# Substitutions in a nanobody designed against a DED domain-containing protein

The target is a DED domain-containing protein from Adineta ricciae.

Target sequence: MAAANNNTFRLLLIDIGDRLSMQNRQSLVFFLGDAAPRQILDTIAHDSRSSMNILWDALIERQQIGPNNVNLLISCFQSIGRIDLVKRLKEYTRTPAEPAASFREADD

Starting nanobody (VHH) binder, numbered sequentially along the chain: EVQLVESGGGLVQAGGSLRLSCAASGSISSANVVGWYRQAPGKQRVVVASINKDGRTYYSNSVKGRFTISRDNAKNTVYLQMNSLKPEDTAVYYCWLFFSVNNDYWGQGTQVTVSS

Predicted structure:
Amino acid sequence: MAAANNNTFRLLLIDIGDRLSMQNRQSLVFFLGDAAPRQILDTIAHDSRSSMNILWDALIERQQIGPNNVNLLISCFQSIGRIDLVKRLKEYTRTPAEPAASFREADD
Amino acid sequence: EVQLVESGGGLVQAGGSLRLSCAASGSISSANVVGWYRQAPGKQRVVVASINKDGRTYYSNSVKGRFTISRDNAKNTVYLQMNSLKPEDTAVYYCWLFFSVNNDYWGQGTQVTVSS
Repeated sequence: MAAANNNTFRLLLIDIGDRLSMQNRQSLVFFLGDAAPRQILDTIAHDSRSSMNILWDALIERQQIGPNNVNLLISCFQSIGRIDLVKRLKEYTRTPAEPAASFREADD
Repeated sequence: EVQLVESGGGLVQAGGSLRLSCAASGSISSANVVGWYRQAPGKQRVVVASINKDGRTYYSNSVKGRFTISRDNAKNTVYLQMNSLKPEDTAVYYCWLFFSVNNDYWGQGTQVTVSS
């Protein structure tokens, strides 16, 4: 049960990583700031052969993202205009509910 | 509910400048990202510029060097300074605030029209 849920999340992250250009990586690293270790951020931004999974693993380890928390990723991808990835992440978080627009207000 | 009101749009000749403002009815200091999108007739809404809590900015390639985003948390206002405007910049410009998943807000939009 827990392993299957983590596997689904990990497969989502792999798919997202495969869709990122080097320019997307550099923008993402810039927006992440202190959320991940500097060495990992520098590797992702400068080494095109590196796997995005090293960044995902670091973010998970630091509790910045997880199966129930993808807010950081959504904010980053919407900031750089990857609306397709925002949609993927919102669909991942959705339980059976209205496909209501994200414009509805909620208290902070 | 946070309400967003854009202002500063209008008609301007190519090469001119406009400054867009987005006034929020509540605090923006906790918004993780604020930004501007635009939508030209018949096209999808696309990102123009964004700025996060730490002051880190993003600009689309089409506006880099010409547009500047800023946020004034004390006034709960987001700005977009648009210089060297081109006819291709003609669009409805939307202010956007992001707090968390399903807790983000869009303004009504302000029309910017750049004549050649």

Every structure and binding outcome described here is a computational prediction, and none has been measured.

## 1. R56N

The starting design serves as the first template. The substitution R56N lies in its CDR2, where the arginine rests against target F30 and hydrogen-bonds to that residue's backbone. Carrying R56N, the binder is predicted to attach less firmly. The mutant cannot be placed reliably on the target, so its contacts are unknown. Asparagine is probably too short to both cover the ring and reach the backbone.

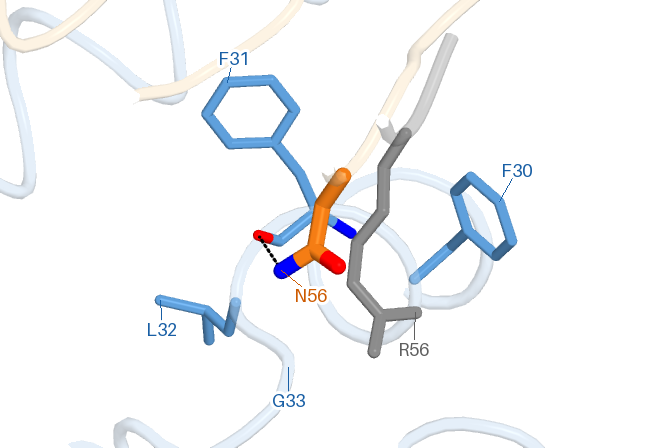
R56N near target F30, F31 and G33, with the old side chain in gray, the new one in orange and target residues in blue. Dashes in these pictures mark polar contacts in a single prediction; only those that persist from model to model count as bonds in the text.

## 2. S50I

Binder S50, in CDR2, lies against helical target residue S79 and hydrogen-bonds to its backbone. Predicted affinity for the S50I mutant goes down sharply. No dependable complex emerges. Isoleucine removes the hydroxyl and adds branched bulk, either of which could disrupt a close polar contact.

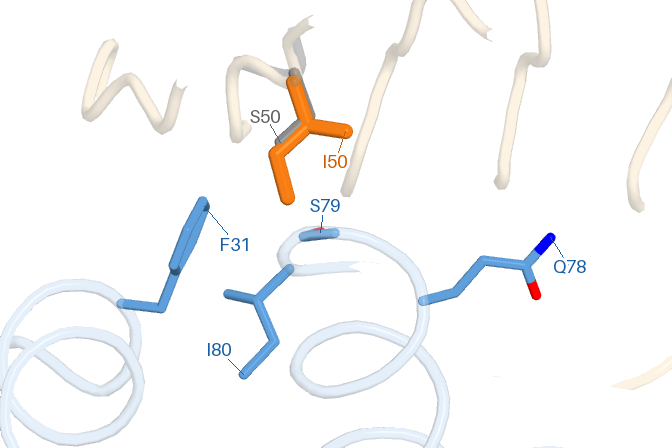
S50I laid onto the template's pose, near target F31, Q78, S79 and I80.

## 3. V101S

In CDR3, binder V101 touches target I74 and hydrogen-bonds through its backbone to target N71. Modelled binding after V101S is about unchanged. Serine keeps the backbone bond and adds another hydrogen bond to N71, but gives up I74. Elsewhere, binder V33 gains contact with target S79, and binder Y37 stops packing against target Q78. The polar gain may offset the nonpolar loss, and the template remains as it was.

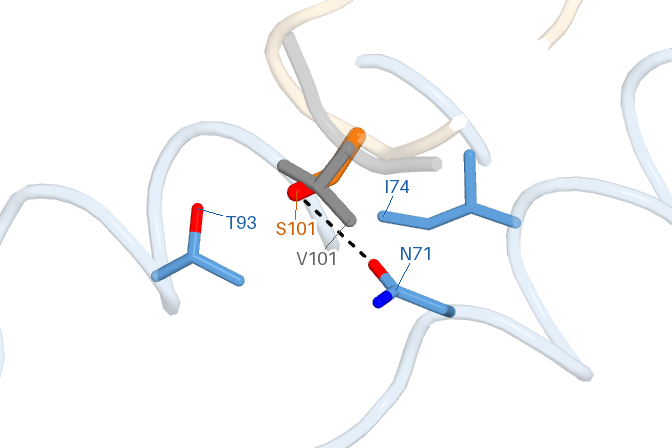
V101S beside target N71, I74 and T93.

## 4. F99Y

This substitution adds a hydroxyl to binder F99, a CDR3 residue with no persistent target contact. In a word, the prediction for F99Y is neutral. Tyrosine likewise forms no lasting contact, which probably explains the indifference. The template keeps F99.

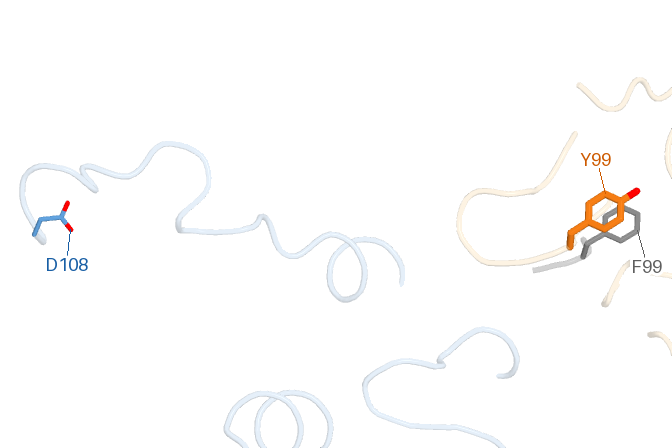
F99Y shown with target D108.

## 5. S50H

S50H puts an imidazole ring in place of the CDR2 serine that hydrogen-bonds to the backbone of target S79. For this mutant, the interface is predicted to bind far worse. Its position on the target is uncertain. Histidine can form hydrogen bonds, so the result suggests that polarity is insufficient here and that the side chain must also be small.

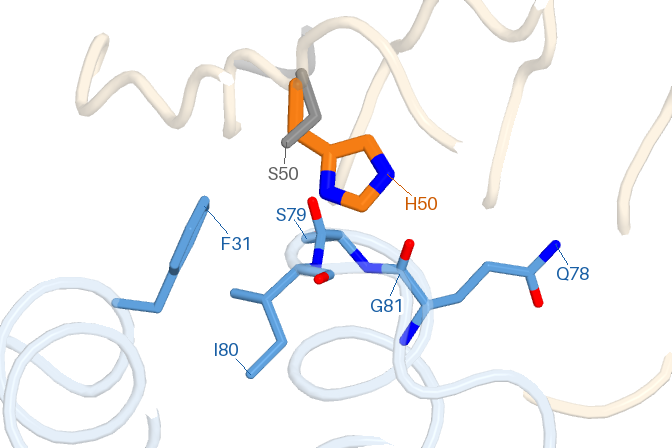
S50H laid onto the template's pose, near target F31 and Q78 to G81.

## 6. R56Q, F99L, S100R and N103Q

This mutant combines one CDR2 substitution with three in CDR3. In the template, R56 engages the ring and backbone of target F30, S100 grazes target N71, and F99 and N103 have no consistent contact. The mutant's predicted affinity comes out far behind the template's. No convincing binding arrangement is found. Losing R56 is a plausible contributor, given R56N, as is the bulk of R100, but the four effects cannot be separated.

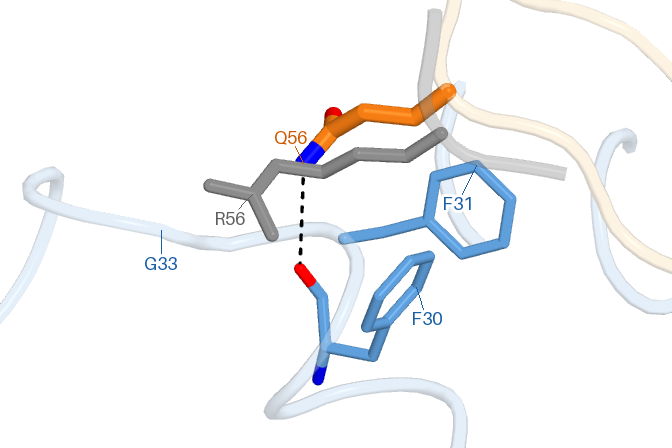
R56Q, one of the four substitutions, near target F30, F31 and G33.

## 7. F98N

Binder F98, in CDR3, lays its ring against I74 and S75 on a target helix. With F98N, the binder is expected to hold the target less firmly. The model does not settle on a pose. A small polar amide is probably a poor replacement for the broad nonpolar face that covers I74.

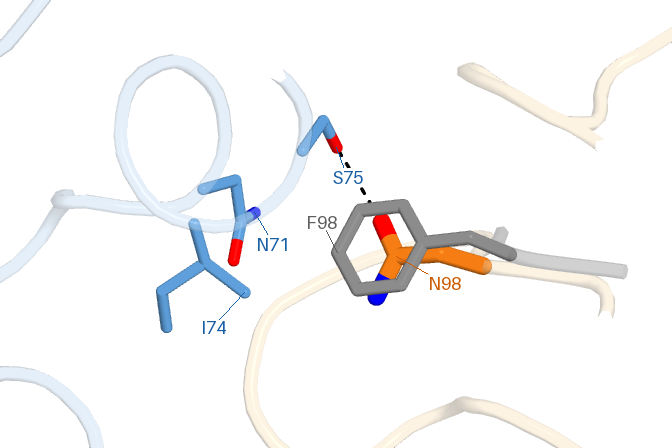
F98N beside target N71, I74 and S75.

## 8. S50K

S50K introduces a long, flexible, positively charged side chain where the binder's serine meets target S79. Predicted affinity falls steeply, and no trustworthy complex is obtained. Nonpolar, aromatic and charged replacements now give the same result. All three are larger than serine, which points to limited room against the target helix.

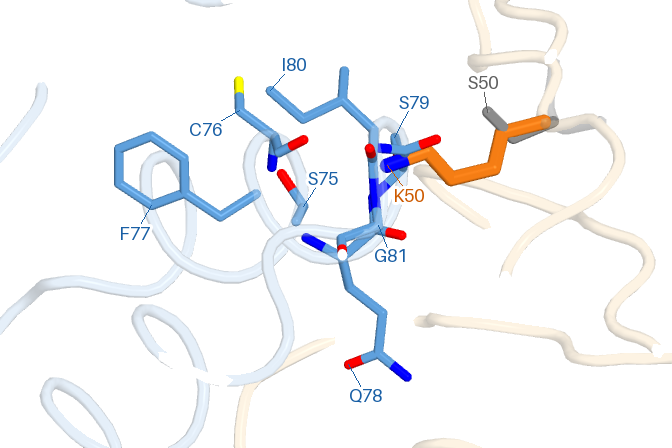
S50K laid onto the template's pose, near target S75 to G81.

## 9. Y58L

Binder Y58, in CDR2, packs against target F31, S79 and I80. Computed binding after Y58L is greatly improved, and this mutant becomes the template. Leucine retains F31 and S79, leaves I80 and reaches target S27.

Neighboring contacts shift too. Binder N52 gains a hydrogen bond to the backbone of target F31, and binder S50 bonds to the side chain of target S79 instead of its backbone. In the framework, V47 moves from target G81 to S79, and Y37 loses target I83. The smaller nonpolar side chain may let CDR2 seat more comfortably against F31 in this sequence context.

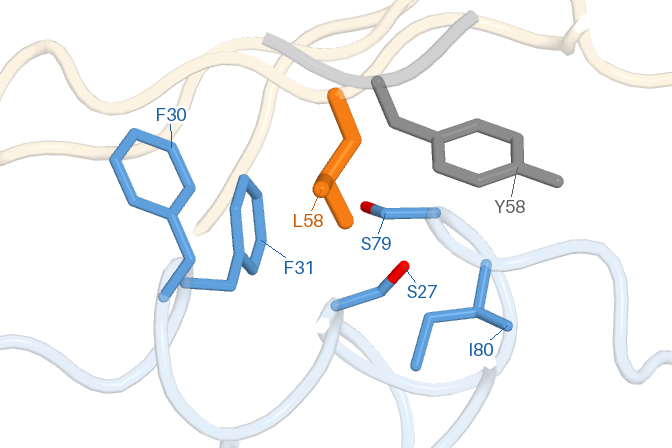
Y58L among target S27, F30, F31, S79 and I80.

## 10. R56A

In the new template, binder R56 hydrogen-bonds to the backbone of target F30 and touches F30, F31 and loop residue G33. The prediction for R56A is, in short, much worse. The binder no longer has a well-defined placement. Alanine offers neither the long aliphatic stem nor the hydrogen-bonding tip of arginine, so this result, like R56N, suggests that reach matters here.

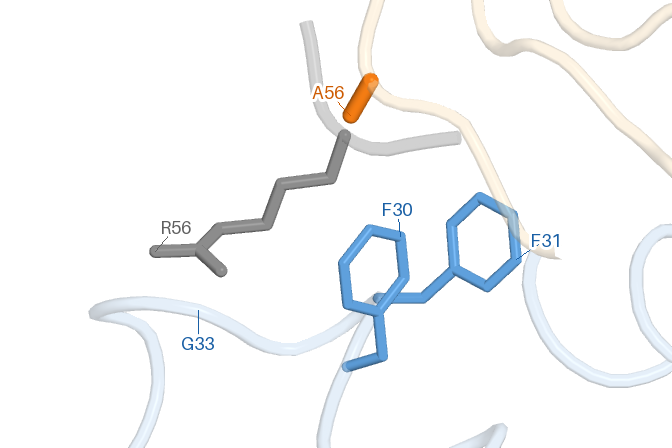
R56A near target F30, F31 and G33.

## 11. V101Y

Binder V101 now contacts target I74 and T93 while keeping its backbone hydrogen bond to N71. The V101Y interface is predicted to bind far worse, and its geometry cannot be assigned with confidence. Since serine is tolerated in the starting design, size is the likely problem: a large ring may displace CDR3 and break the backbone bond.

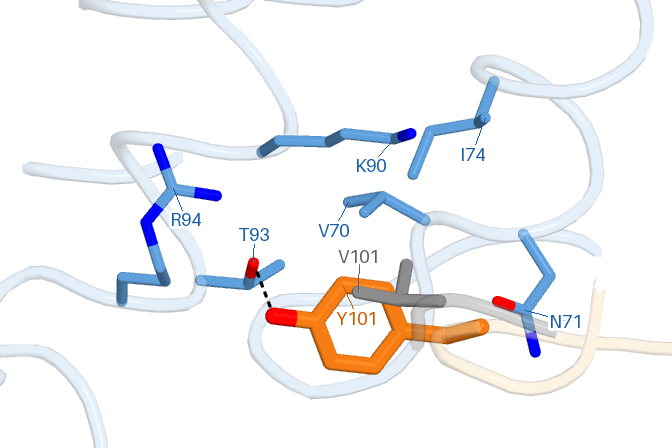
V101Y near target N71, I74, K90 and T93.

## 12. S100V

Binder S100, in CDR3, makes only marginal contact with target N71. Set against the template, the computed affinity of S100V comes out far behind. The complex is left unresolved. So faint a contact does not explain a loss this large. Valine's branched, nonpolar side chain may disfavor the loop shape that positions binder F98 and V101.

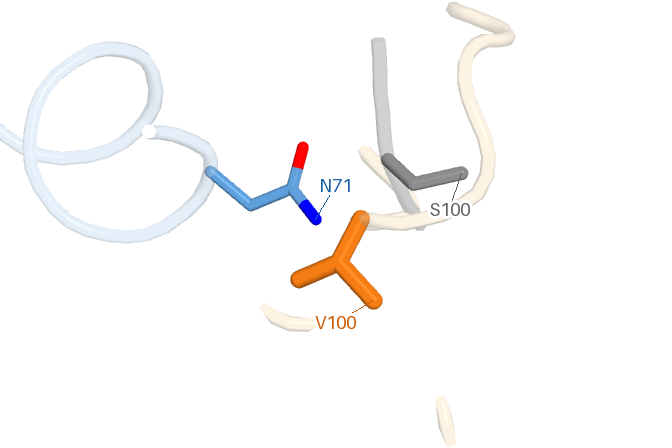
S100V laid onto the template's pose, beside target N71.

## 13. V33T, S50G, L58I and F98L

These substitutions span all three CDRs. Binder V33 touches target F31 and S75, S50 hydrogen-bonds to S79, L58 contacts S27, F31 and S79, and F98 covers N71, I74 and S75. Carrying all four, the binder is predicted to attach much less firmly. No credible pose results. The mutant removes a hydroxyl and an aromatic ring while altering two other packing residues, so no single substitution can be blamed.

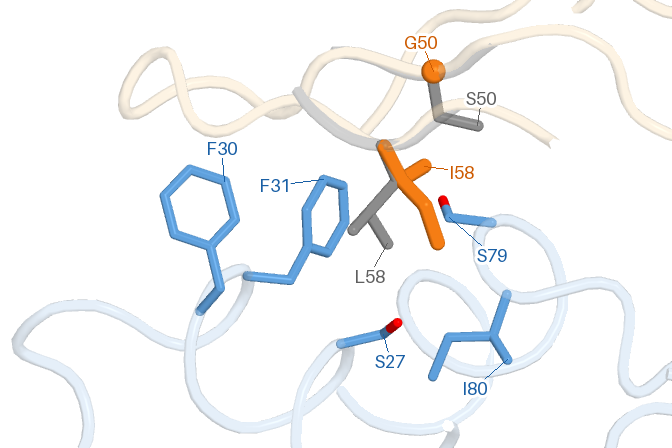
L58I and S50G laid onto the template's pose, near target S27, F30, F31, S79 and I80.

## 14. N32L

In CDR1, binder N32 only brushes target N71 and S75. Predicted affinity for the N32L mutant goes up, making it the new template. Leucine packs against both residues, which lie one helical turn apart. Although they are polar, the gain appears to come from a nonpolar side chain fitting the helix surface more closely than the amide does.

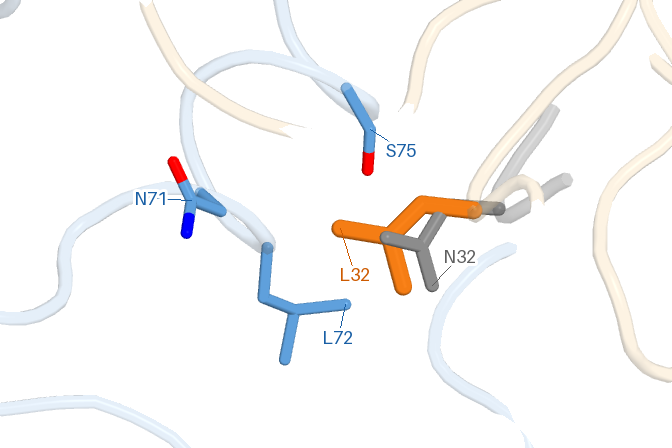
N32L beside target N71, L72 and S75.

## 15. S100N

S100N exchanges the CDR3 serine that skims target N71 for a somewhat larger polar residue. Modelled binding is essentially unchanged. Asparagine makes fuller contact with N71, and binder D104 gains a salt bridge to target K90, but these bring no clear benefit and the template keeps S100. Together with S100V, the result suggests that this position prefers a compact polar residue without branching next to the backbone.

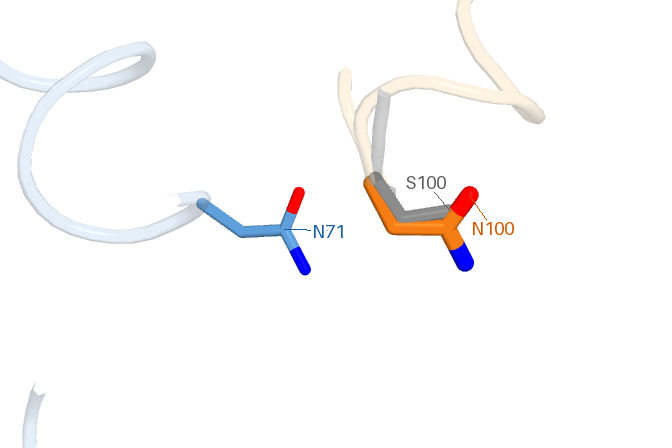
S100N beside target N71.

## 16. V33A, V34M, L58Y and N103D

This mutant changes two CDR1 residues, restores tyrosine in CDR2 and adds a negative charge to CDR3. In the template, V33 contacts target F31 and S75, L58 contacts S27, F31 and S79, and V34 and N103 have no stable contact. The overall prediction is better, and all four substitutions pass into the template.

Binder A33 only grazes target S75 and S79, while M34 and D103 form no lasting contacts. Binder Y58 trades target S27 for I80. In the framework, Y37 regains target I83, and V47 meets I80 and G81. Two hydrogen bonds are lost, from binder Y37 to the side chain of target Q78 and from binder S50 to that of S79.

Because Y58L alone is strongly favorable earlier, the preference at position 58 may depend on its surroundings. The smaller A33 might allow a seating that suits tyrosine, or the other substitutions might outweigh a cost of restoring it. No mutant isolates these effects.

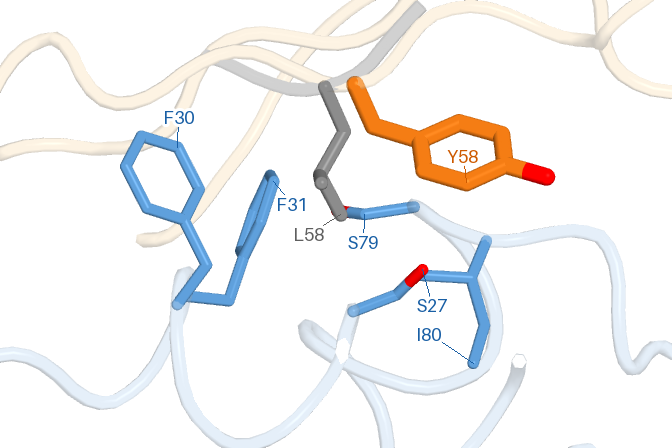
L58Y, one of the four substitutions, among target S27, F30, F31, S79 and I80.

## 17. F99Y

F99Y is applied to the updated template, in which binder F99 still lacks a sustained target contact. The mutant's predicted affinity comes out about even with the template's. Tyrosine again makes no regular contact, so its hydroxyl probably has nothing to contribute, and F99 stays.

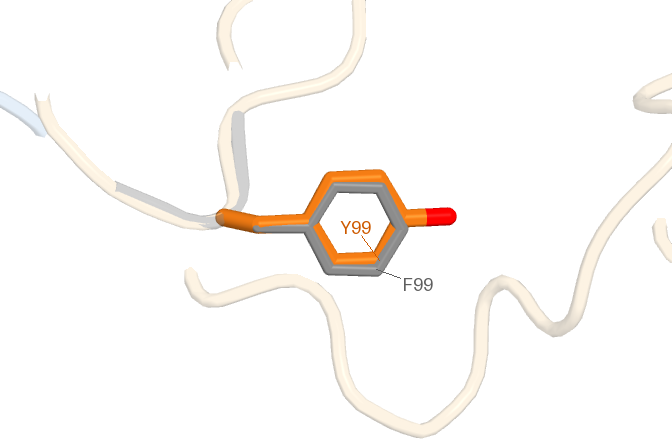
F99Y, with no target residue close enough to be drawn.

## The best design and what the target favors

The best design is mutant 16, which differs from the start by N32L, V33A, V34M and N103D. It is predicted to bind far better than the starting design, and its interface is modelled with confidence.

Final sequence: EVQLVESGGGLVQAGGSLRLSCAASGSISSALAMGWYRQAPGKQRVVVASINKDGRTYYSNSVKGRFTISRDNAKNTVYLQMNSLKPEDTAVYYCWLFFSVNDDYWGQGTQVTVSS

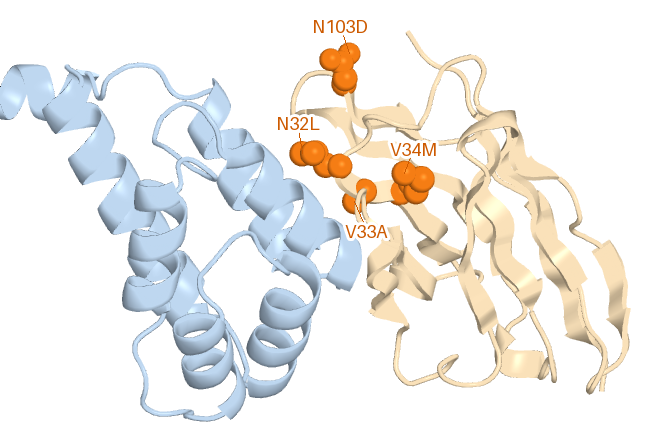
The whole final complex, with the target in pale blue, the binder in pale orange and side chains that differ from the start as orange spheres.

Along the target helix from N71 to I80, the predictions favor nonpolar packing combined with backbone hydrogen bonds. Binder L32 covers target N71 and S75, and the ring of binder F98 covers N71, I74 and S75. Binder position 50 is best left as serine, which bonds to the backbone of target S79. Position 101 suits a small residue, valine or serine, whose backbone can bond to target N71.

At target F30 and F31, the predictions favor a long arginine at binder position 56, with binder N52 supplying a second hydrogen bond to the target backbone. Position 58 bridges target F31 and S79 with leucine or tyrosine, apparently depending on context. Binder Y37, V47 and W96 extend the interface over target Q78 to I83, and binder D104 pairs with target K90, although none of these four is varied.

The predictions disfavor bulk at binder positions 50 and 101, shortening R56, replacing F98 with a small polar residue, and valine at position 100. A hydroxyl added to F99, which lies outside the steady interface, offers no predicted gain.